# Side chain by side chain: a minibinder for an SRPBCC family protein

A proline starts a helix on the surface of our target, an SRPBCC family protein from Winogradskyella. Its ring locks the backbone just after a one-residue loop, in a stretch rich in both hydrophobic residues and lysines.

The target sequence: MQYTTEILINKPISEVIKKFNSADNLKHWQEGLVSTEHISGIPNELGAKMKLNFSFGKRKMEIIETVTKQDFPNEFHATYATKGVRNIQENYFKATENNITQWTSITDCQPTSFKISLMLFLIPSAFKKQTKTYMTNFKKFVEQGISIHKAN

The starting minibinder, 71 residues long: SARLERIMAGLSALFDYLFPRLEDPLDRFVDEGDTSEATIGAVLRLARQGEAVFAAQERVEREMERARRAQ

In silico complex, binder last:
């Protein structure tokens, strides 16, 4: 299933990319992120691999990011592989008038298990909401410095 | 906009309540081979409810954007 999510960030594109292109910043907008680990390649360049470790209560999840294109400030594309699903994600950034950045994310969600295939068929909105949620968290972080750090 | 934010928070809490409760009948169907009408009915009902809540969230989000533009 492919879907597009788009948001406007009320900051200059240079600030957006600076925050986006930092693995240390991921914890501020990626819920459940515990750690990142560089695996191979030059960080954030074509072919680079990074492991992202997530924890949701007692459930743990490992995601392997592979960079498939880097052309900052315009584009950053990667694949995200975990048990049961592989996402192909394309990120486009465009400066607009008045120091506003348009971030467009195109996600191709490719299930590799029957259970995830069935969930994607029955409740596709859960997958779209996840994308919208972390993009909105990033917007709040860039605009206001609000981190999703567990204060609640 | 505070009212719209409270409505959105309520919808988000409802979605978070429904989604994990789908997992149990889904696991029974997929992993345990439970094809009973009760299990399949629970899967379909909870999935439909989750989609309805998401549609409501999308509508509230459009109202919040409309309110920001009017200011």
């Amino acid at each position: 299933m492919q879907y597009t999510t788009e948001i406007l960030i009320n900051k200059p594109i240079s600030e957006v990319i600076k925050k986006f292109n930092s693995a240390d910043n991921l914890k501020h907008w990626q819920e459940g992120l515990v750690s990142t680990e560089h695996i191979s390649g030059i960080p954030n360049e074509l072919g680079a691999k990074m492991k992202l470790n997530f924890s949701f209560g007692k459930r743990k999840m490992e995601i392997i990011e592979t960079v498939t294109k880097q052309d900052f400030p315009n584009e950053f594309h990667a694949t995200y592989a975990t048990k049961g699903v592989r996402n192909i994600q394309e990120n486009y950034f465009k400066a607009t008038e008045n120091n506003i950045t348009q971030w467009t994310s195109i996600t191709d969600c490719q299930p590799t298990s029957f259970k995830i295939s069935l969930m994607l068929f029955l409740i596709p909105s859960a997958f779209k909401k996840q994308t919208k949620t972390y993009m909105t968290n990033f917007k709040k972080f860039v605009e206001q410095g609000i981190s999703i750090h567990k204060a609640n | 906009s505070a009212r719209l934010e409270r409505i959105m928070a309520g919808l988000s809490a409802l979605f978070d309540y429904l989604f994990p409760r789908l997992e149990d009948p889904l696991d029974r169907f997929v992993d345990e081979g439970d094809t009973s009408e009760a299990t399949i009915g629970a899967v379909l009902r909870l999935a439909r409810q989750g989609e309805a809540v998401f549609a409501a969230q999308e509508r509230v989000e459009r109202e919040m954007e409309r309110a920001r533009r009017a200011q």

All structures and binding outcomes here are computed, with none measured in a laboratory. Each trial makes one substitution in the parent sequence, meaning the best binder so far.

## Trial 1: Leu26 to Phe

Leu26 lies in the binder's first helix. Its contacts are unknown, because the starting design cannot be placed reliably on the target. Predicted affinity after Leu26 to Phe stands above that of the parent sequence.

Phe26 rests against the target's Lys115, Leu118 and Met119, and its broad ring probably covers this largely nonpolar patch better than leucine can. The substitution is carried forward.

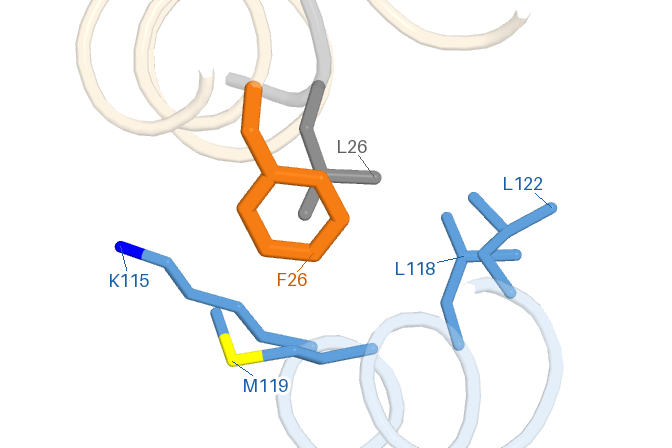
Leu26 to Phe, with the old side chain gray, the new one orange, and target residues Lys115, Leu118, Met119 and Leu122 blue. Dashes in these pictures mark polar contacts in a single prediction; some don't hold up in repeat predictions, and the text doesn't count them.

## Trial 2: Glu51 to Ile

Glu51, in the binder's second helix, lies against target residues Ile123, Pro124 and Ser125, hydrogen bonding to the serine's backbone and side chain. In this binder, Glu51 to Ile sharply reduces predicted binding.

No dependable bound structure emerges. Isoleucine's side chain cannot accept hydrogen bonds, which likely leaves the start of the target helix without a polar partner.

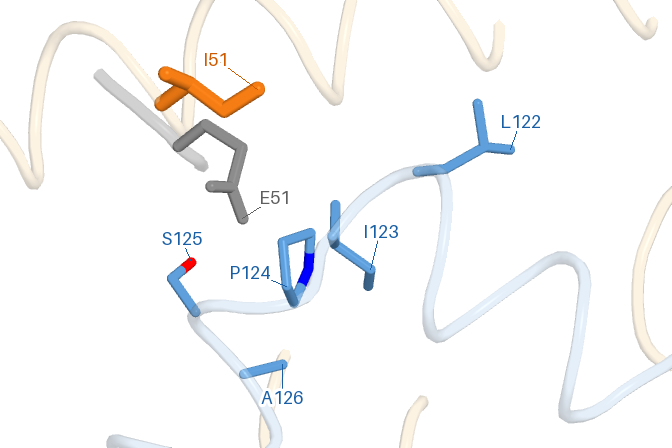
Glu51 to Ile, overlaid on the parent's pose beside target residues Leu122 to Ala126.

## Trial 3: Ala47 to Met

Ala47, a turn earlier in the same binder helix, touches the target's Leu122. If Ala47 changes to Met, the complex is expected to form far less readily.

The variant's placement is uncertain. Methionine suits leucine chemically, so the likely problem is bulk where the proteins approach closely.

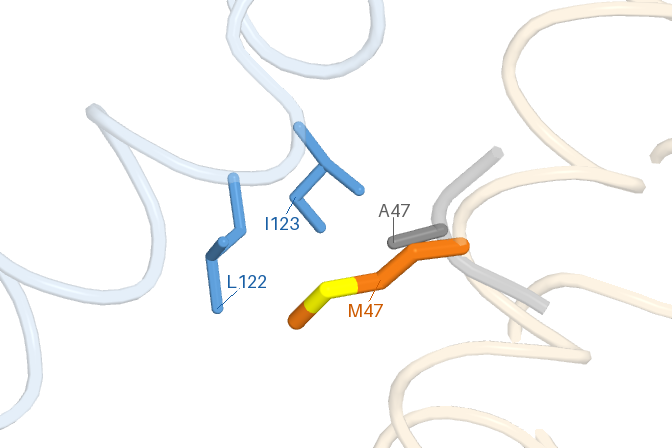
Ala47 to Met, with target residues Leu122 and Ile123.

## Trial 4: Leu44 to Lys

Leu44, also in the binder's second helix, only grazes target Leu122. With Leu44 changed to Lys, the binder is predicted to underperform the parent sequence by a wide margin.

No clear binding geometry remains, and so light a contact hardly explains the loss. A charge may be unwelcome beside Leu122, or may disturb the binder's own packing.

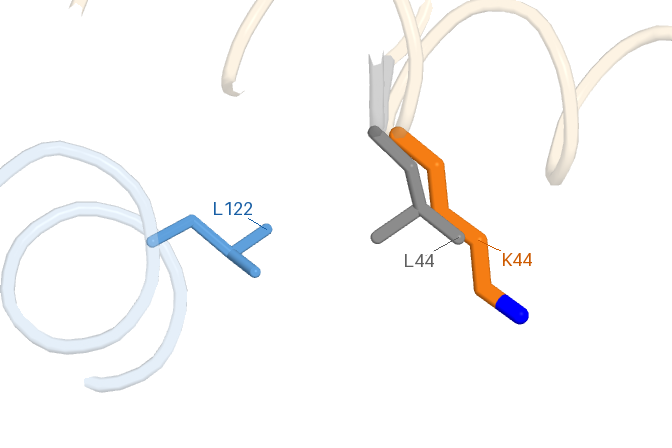
Leu44 to Lys, with target residue Leu122.

## Trial 5: Glu23 to Arg

Glu23, in the binder's first helix, forms a salt bridge with target Arg59. Compared with the parent sequence, Glu23 to Arg gives weaker computed binding.

The new contacts cannot be trusted, but reversing the charge plausibly turns attraction to Arg59 into repulsion.

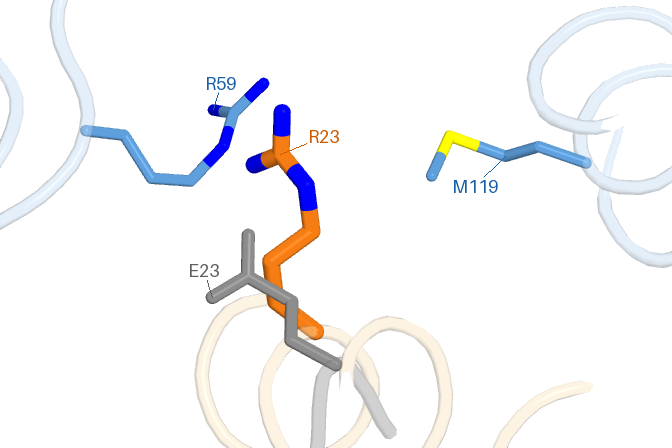
Glu23 to Arg, with target residues Arg59 and Met119.

## Trial 6: Glu51 to Met

Methionine replaces the binder glutamate that hydrogen bonds to target Ser125. Benchmarked against the parent sequence, the Glu51 to Met variant ranks far lower for predicted binding.

The model finds no convincing arrangement. Methionine is long and flexible like glutamate, which suggests that reach alone is insufficient here.

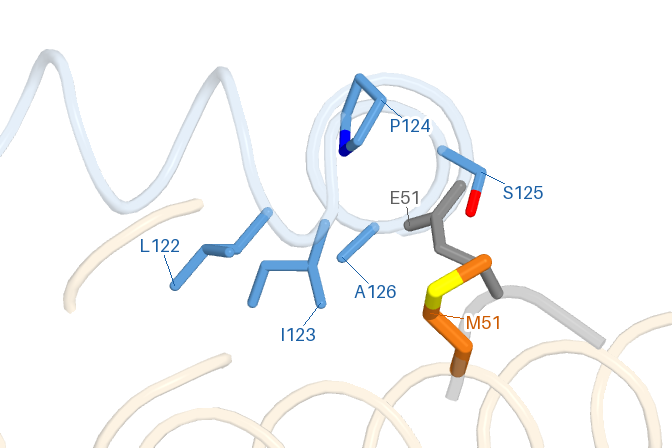
Glu51 to Met, with target residues Leu122 to Ala126.

## Trial 7: Glu51 to Gln

Glutamine puts a neutral amide in place of the binder carboxylate that meets target Ser125. Modelled affinity after Glu51 to Gln stands far below that of the parent sequence.

The complex is poorly defined, although glutamine has nearly the same shape and can hydrogen bond. Charge therefore seems important: the start of a helix exposes backbone NH groups and a partial positive charge, both well suited to a carboxylate.

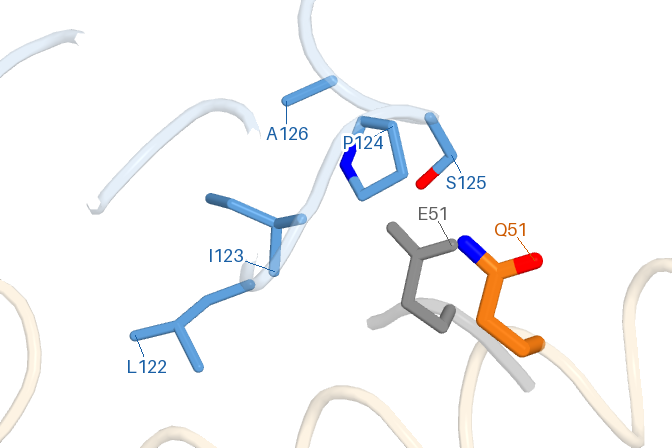
Glu51 to Gln, overlaid on the parent's pose near target residues Ile123, Pro124 and Ser125.

## Trial 8: Phe15 to Tyr

Phe15, in the binder's first helix, leans on target Ala126 and Lys129. In this binder, Phe15 to Tyr boosts predicted binding.

Tyr15 stays against Lys129 and hydrogen bonds to Ser125 and the backbone of Ala126. The added hydroxyl probably helps by engaging polar groups at the ring's edge. Target Lys129 also gains a hydrogen bond with binder Gln57 and loses its salt bridge with binder Asp16. Tyr15 joins Phe26 in the parent sequence.

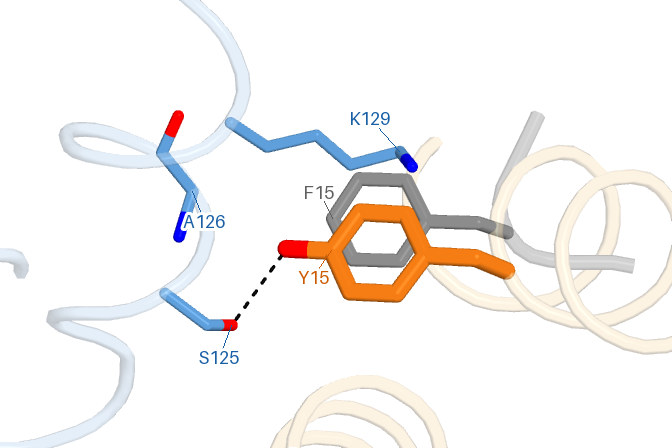
Phe15 to Tyr, with target residues Ser125, Ala126 and Lys129.

## Trial 9: Leu44 to Met

The binder's Leu44 makes only glancing contact with target Leu122. If Leu44 changes to Met, the complex is expected to form about as readily.

Met44 sits more fully against Leu122, while the hydrogen bond from binder Gln57 to target Lys129 disappears. Given the lysine result, nonpolar character may matter more here than exact shape. The parent sequence keeps leucine.

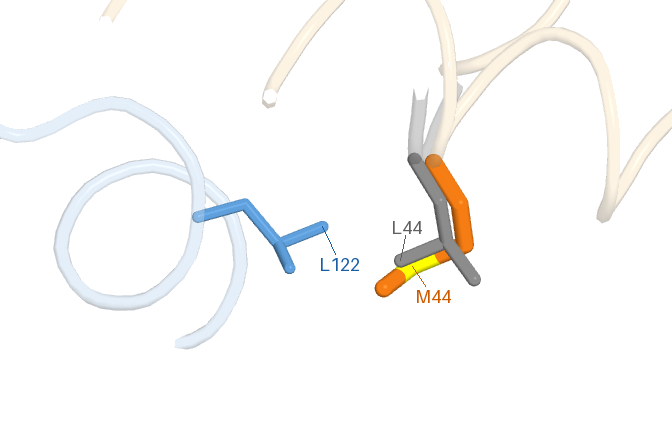
Leu44 to Met, with target residue Leu122.

## Trial 10: Phe29 to Lys

Phe29, in the binder's first helix, rests on target Leu118. With Phe29 changed to Lys, the binder falls far short of the parent sequence in the predictions.

Its position on the target becomes unclear. Swapping an aromatic ring for a charged, flexible chain probably strips hydrophobic cover from Leu118.

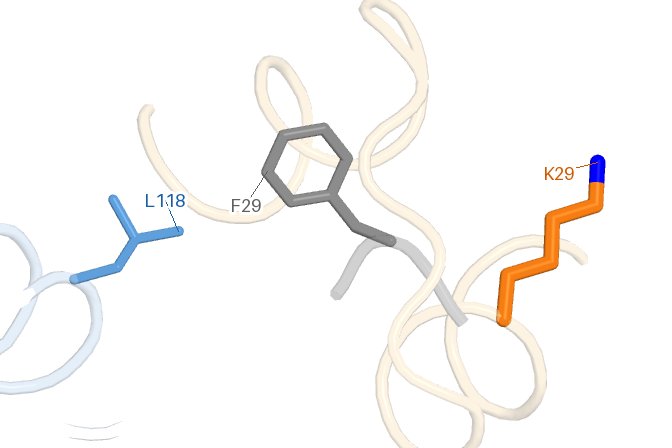
Phe29 to Lys, overlaid on the parent's pose beside target residue Leu118.

## Trial 11: Glu51 to Asp

Aspartate shortens the acidic binder side chain that spans target Ile123, Pro124 and Ser125. Against the parent sequence, Glu51 to Asp is computed to bind more weakly.

Asp51 keeps the hydrogen bonds to Ser125 and still touches Ile123 and Pro124, but no longer nestles against the serine. Elsewhere, binder Glu23 and Asp27 gain salt bridges with target Arg59, and binder Gln57 loses its hydrogen bond to target Lys129. The retained charge may explain why this loss is milder than with glutamine, while the shorter chain seems to fit less well than glutamate.

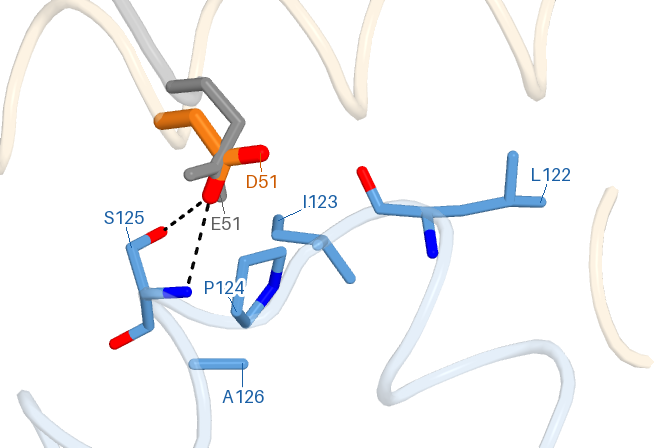
Glu51 to Asp, with target residues Leu122 to Ala126.

## Trial 12: Phe26 to Glu

The binder's Phe26 covers target Lys115, Leu118 and Met119. Benchmarked against the parent sequence, the Phe26 to Glu variant ranks far lower for predicted binding.

No reliable complex results. Glutamate could in principle pair with Lys115, but that apparently cannot repay losing the ring and setting a charge against nonpolar neighbors.

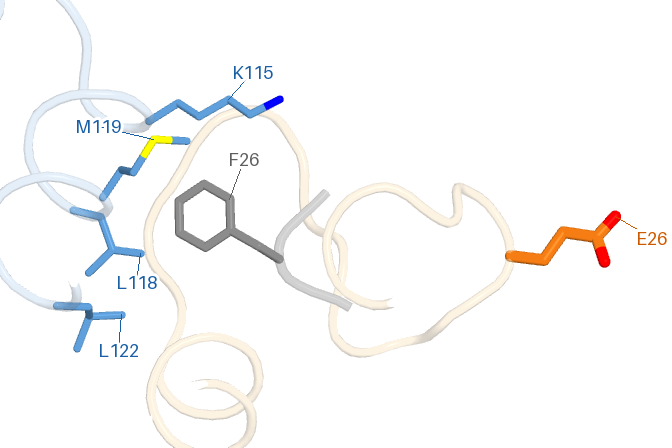
Phe26 to Glu, overlaid on the parent's pose near target residues Lys115, Leu118 and Met119.

## Trial 13: Phe26 to Asp

A shorter acid now replaces the binder ring lying across target Lys115, Leu118 and Met119. Predicted affinity after Phe26 to Asp stands far below that of the parent sequence.

The binding geometry is unresolved. Aspartate offers even less nonpolar surface than glutamate and is likely just as unsuited to burial here.

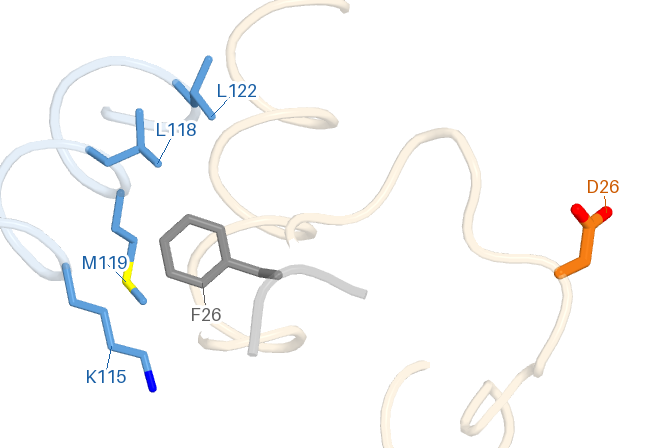
Phe26 to Asp, overlaid on the parent's pose near target residues Lys115, Leu118 and Met119.

## Trial 14: Ala47 to Ile

The binder's Ala47, whose side chain is just a methyl group, meets target Leu122. In this binder, Ala47 to Ile greatly reduces modelled binding.

The variant cannot be positioned with confidence. Branched isoleucine fares like flexible methionine, strengthening the inference that space is tight.

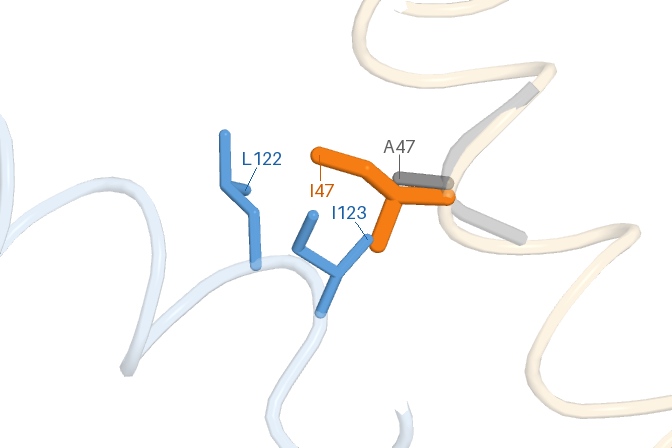
Ala47 to Ile, overlaid on the parent's pose beside target residues Leu122 and Ile123.

## Trial 15: Glu51 to Thr

Threonine brings a hydroxyl to the position where binder Glu51 hydrogen bonds with target Ser125. If Glu51 changes to Thr, the complex is expected to form much less readily.

There are no trustworthy contacts to inspect. Short and neutral, threonine presumably lacks both the reach and the charge this position favors.

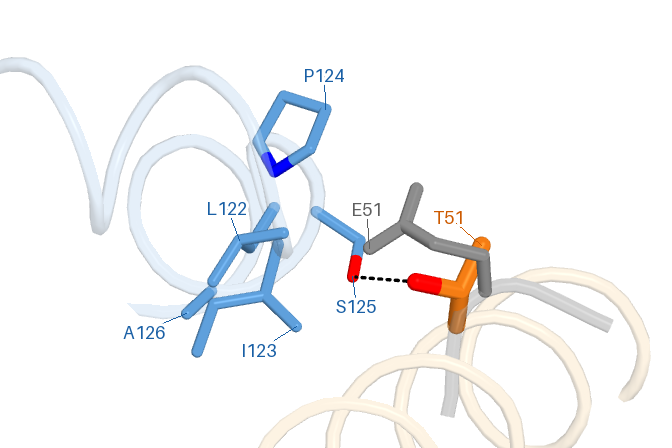
Glu51 to Thr, with target residues Leu122 to Ala126.

## Trial 16: Gln57 to Met

Gln57, in the binder's second helix, hydrogen bonds to target Lys129. With Gln57 changed to Met, the binder is predicted to outperform the parent sequence by a wide margin.

Met57 lies against Lys129, which now forms a hydrogen bond with binder Ser12 and a salt bridge with binder Asp16. Binder Tyr15 gains packing against target Ala126, while binder Phe19 loses contact with target Ile123. Methionine may support the lysine's hydrocarbon stem while leaving its charged tip to other partners. The substitution is kept.

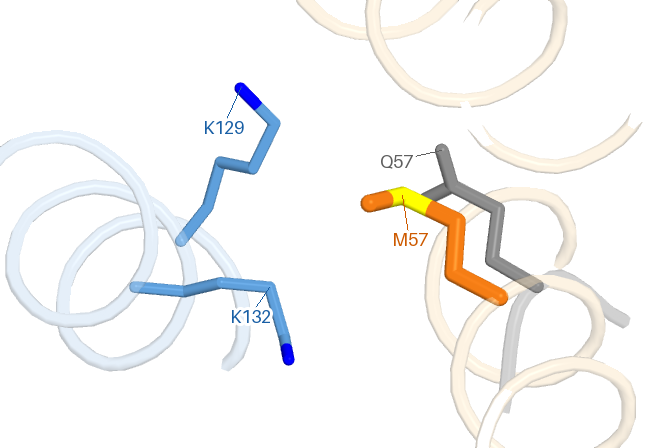
Gln57 to Met, with target residues Lys129 and Lys132.

## The resulting design

The best design combines Leu26 to Phe, Phe15 to Tyr and Gln57 to Met. Its predicted binding is far better than that of the starting design, and its interface is modelled with confidence.

The final sequence: SARLERIMAGLSALYDYLFPRLEDPFDRFVDEGDTSEATIGAVLRLARQGEAVFAAMERVEREMERARRAQ

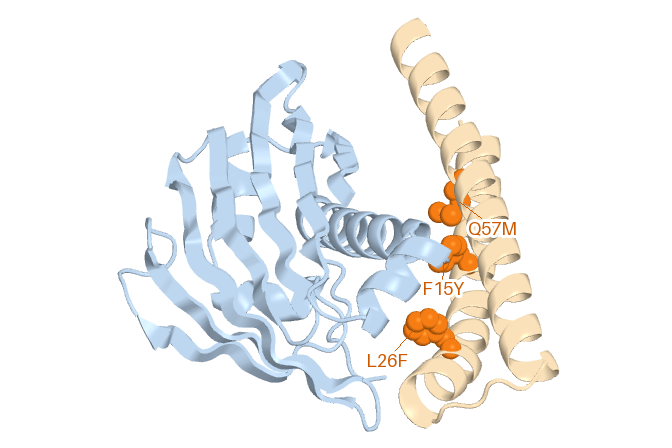
The whole final complex, with the target pale blue, the binder pale orange, and the substituted side chains Tyr15, Phe26 and Met57 as orange spheres.

## What this target wants from a binder

Where the target helix begins at Pro124, the predictions favor glutamate at binder position 51, apparently for both charge and length. Tyrosine at binder position 15 adds hydrogen bonds to the same helical turn.

Along the target's Leu118, Met119 and Leu122, they favor nonpolar binder residues: phenylalanine at 26 and 29, a small alanine at 47, and leucine or methionine at 44.

Around target Lys129, they favor methionine at binder position 57, with Ser12 and Asp16 as polar partners. Binder acids meet other positive charges too: Glu23 pairs with target Arg59, Asp27 and Asp31 with target Lys115, and Glu61 with target Lys132. Of these acids, only Glu23 is tested by substitution.

The predictions argue against charge at binder positions 26, 29 and 44, extra bulk at 47, a positive residue at 23, and a neutral or shortened side chain at 51.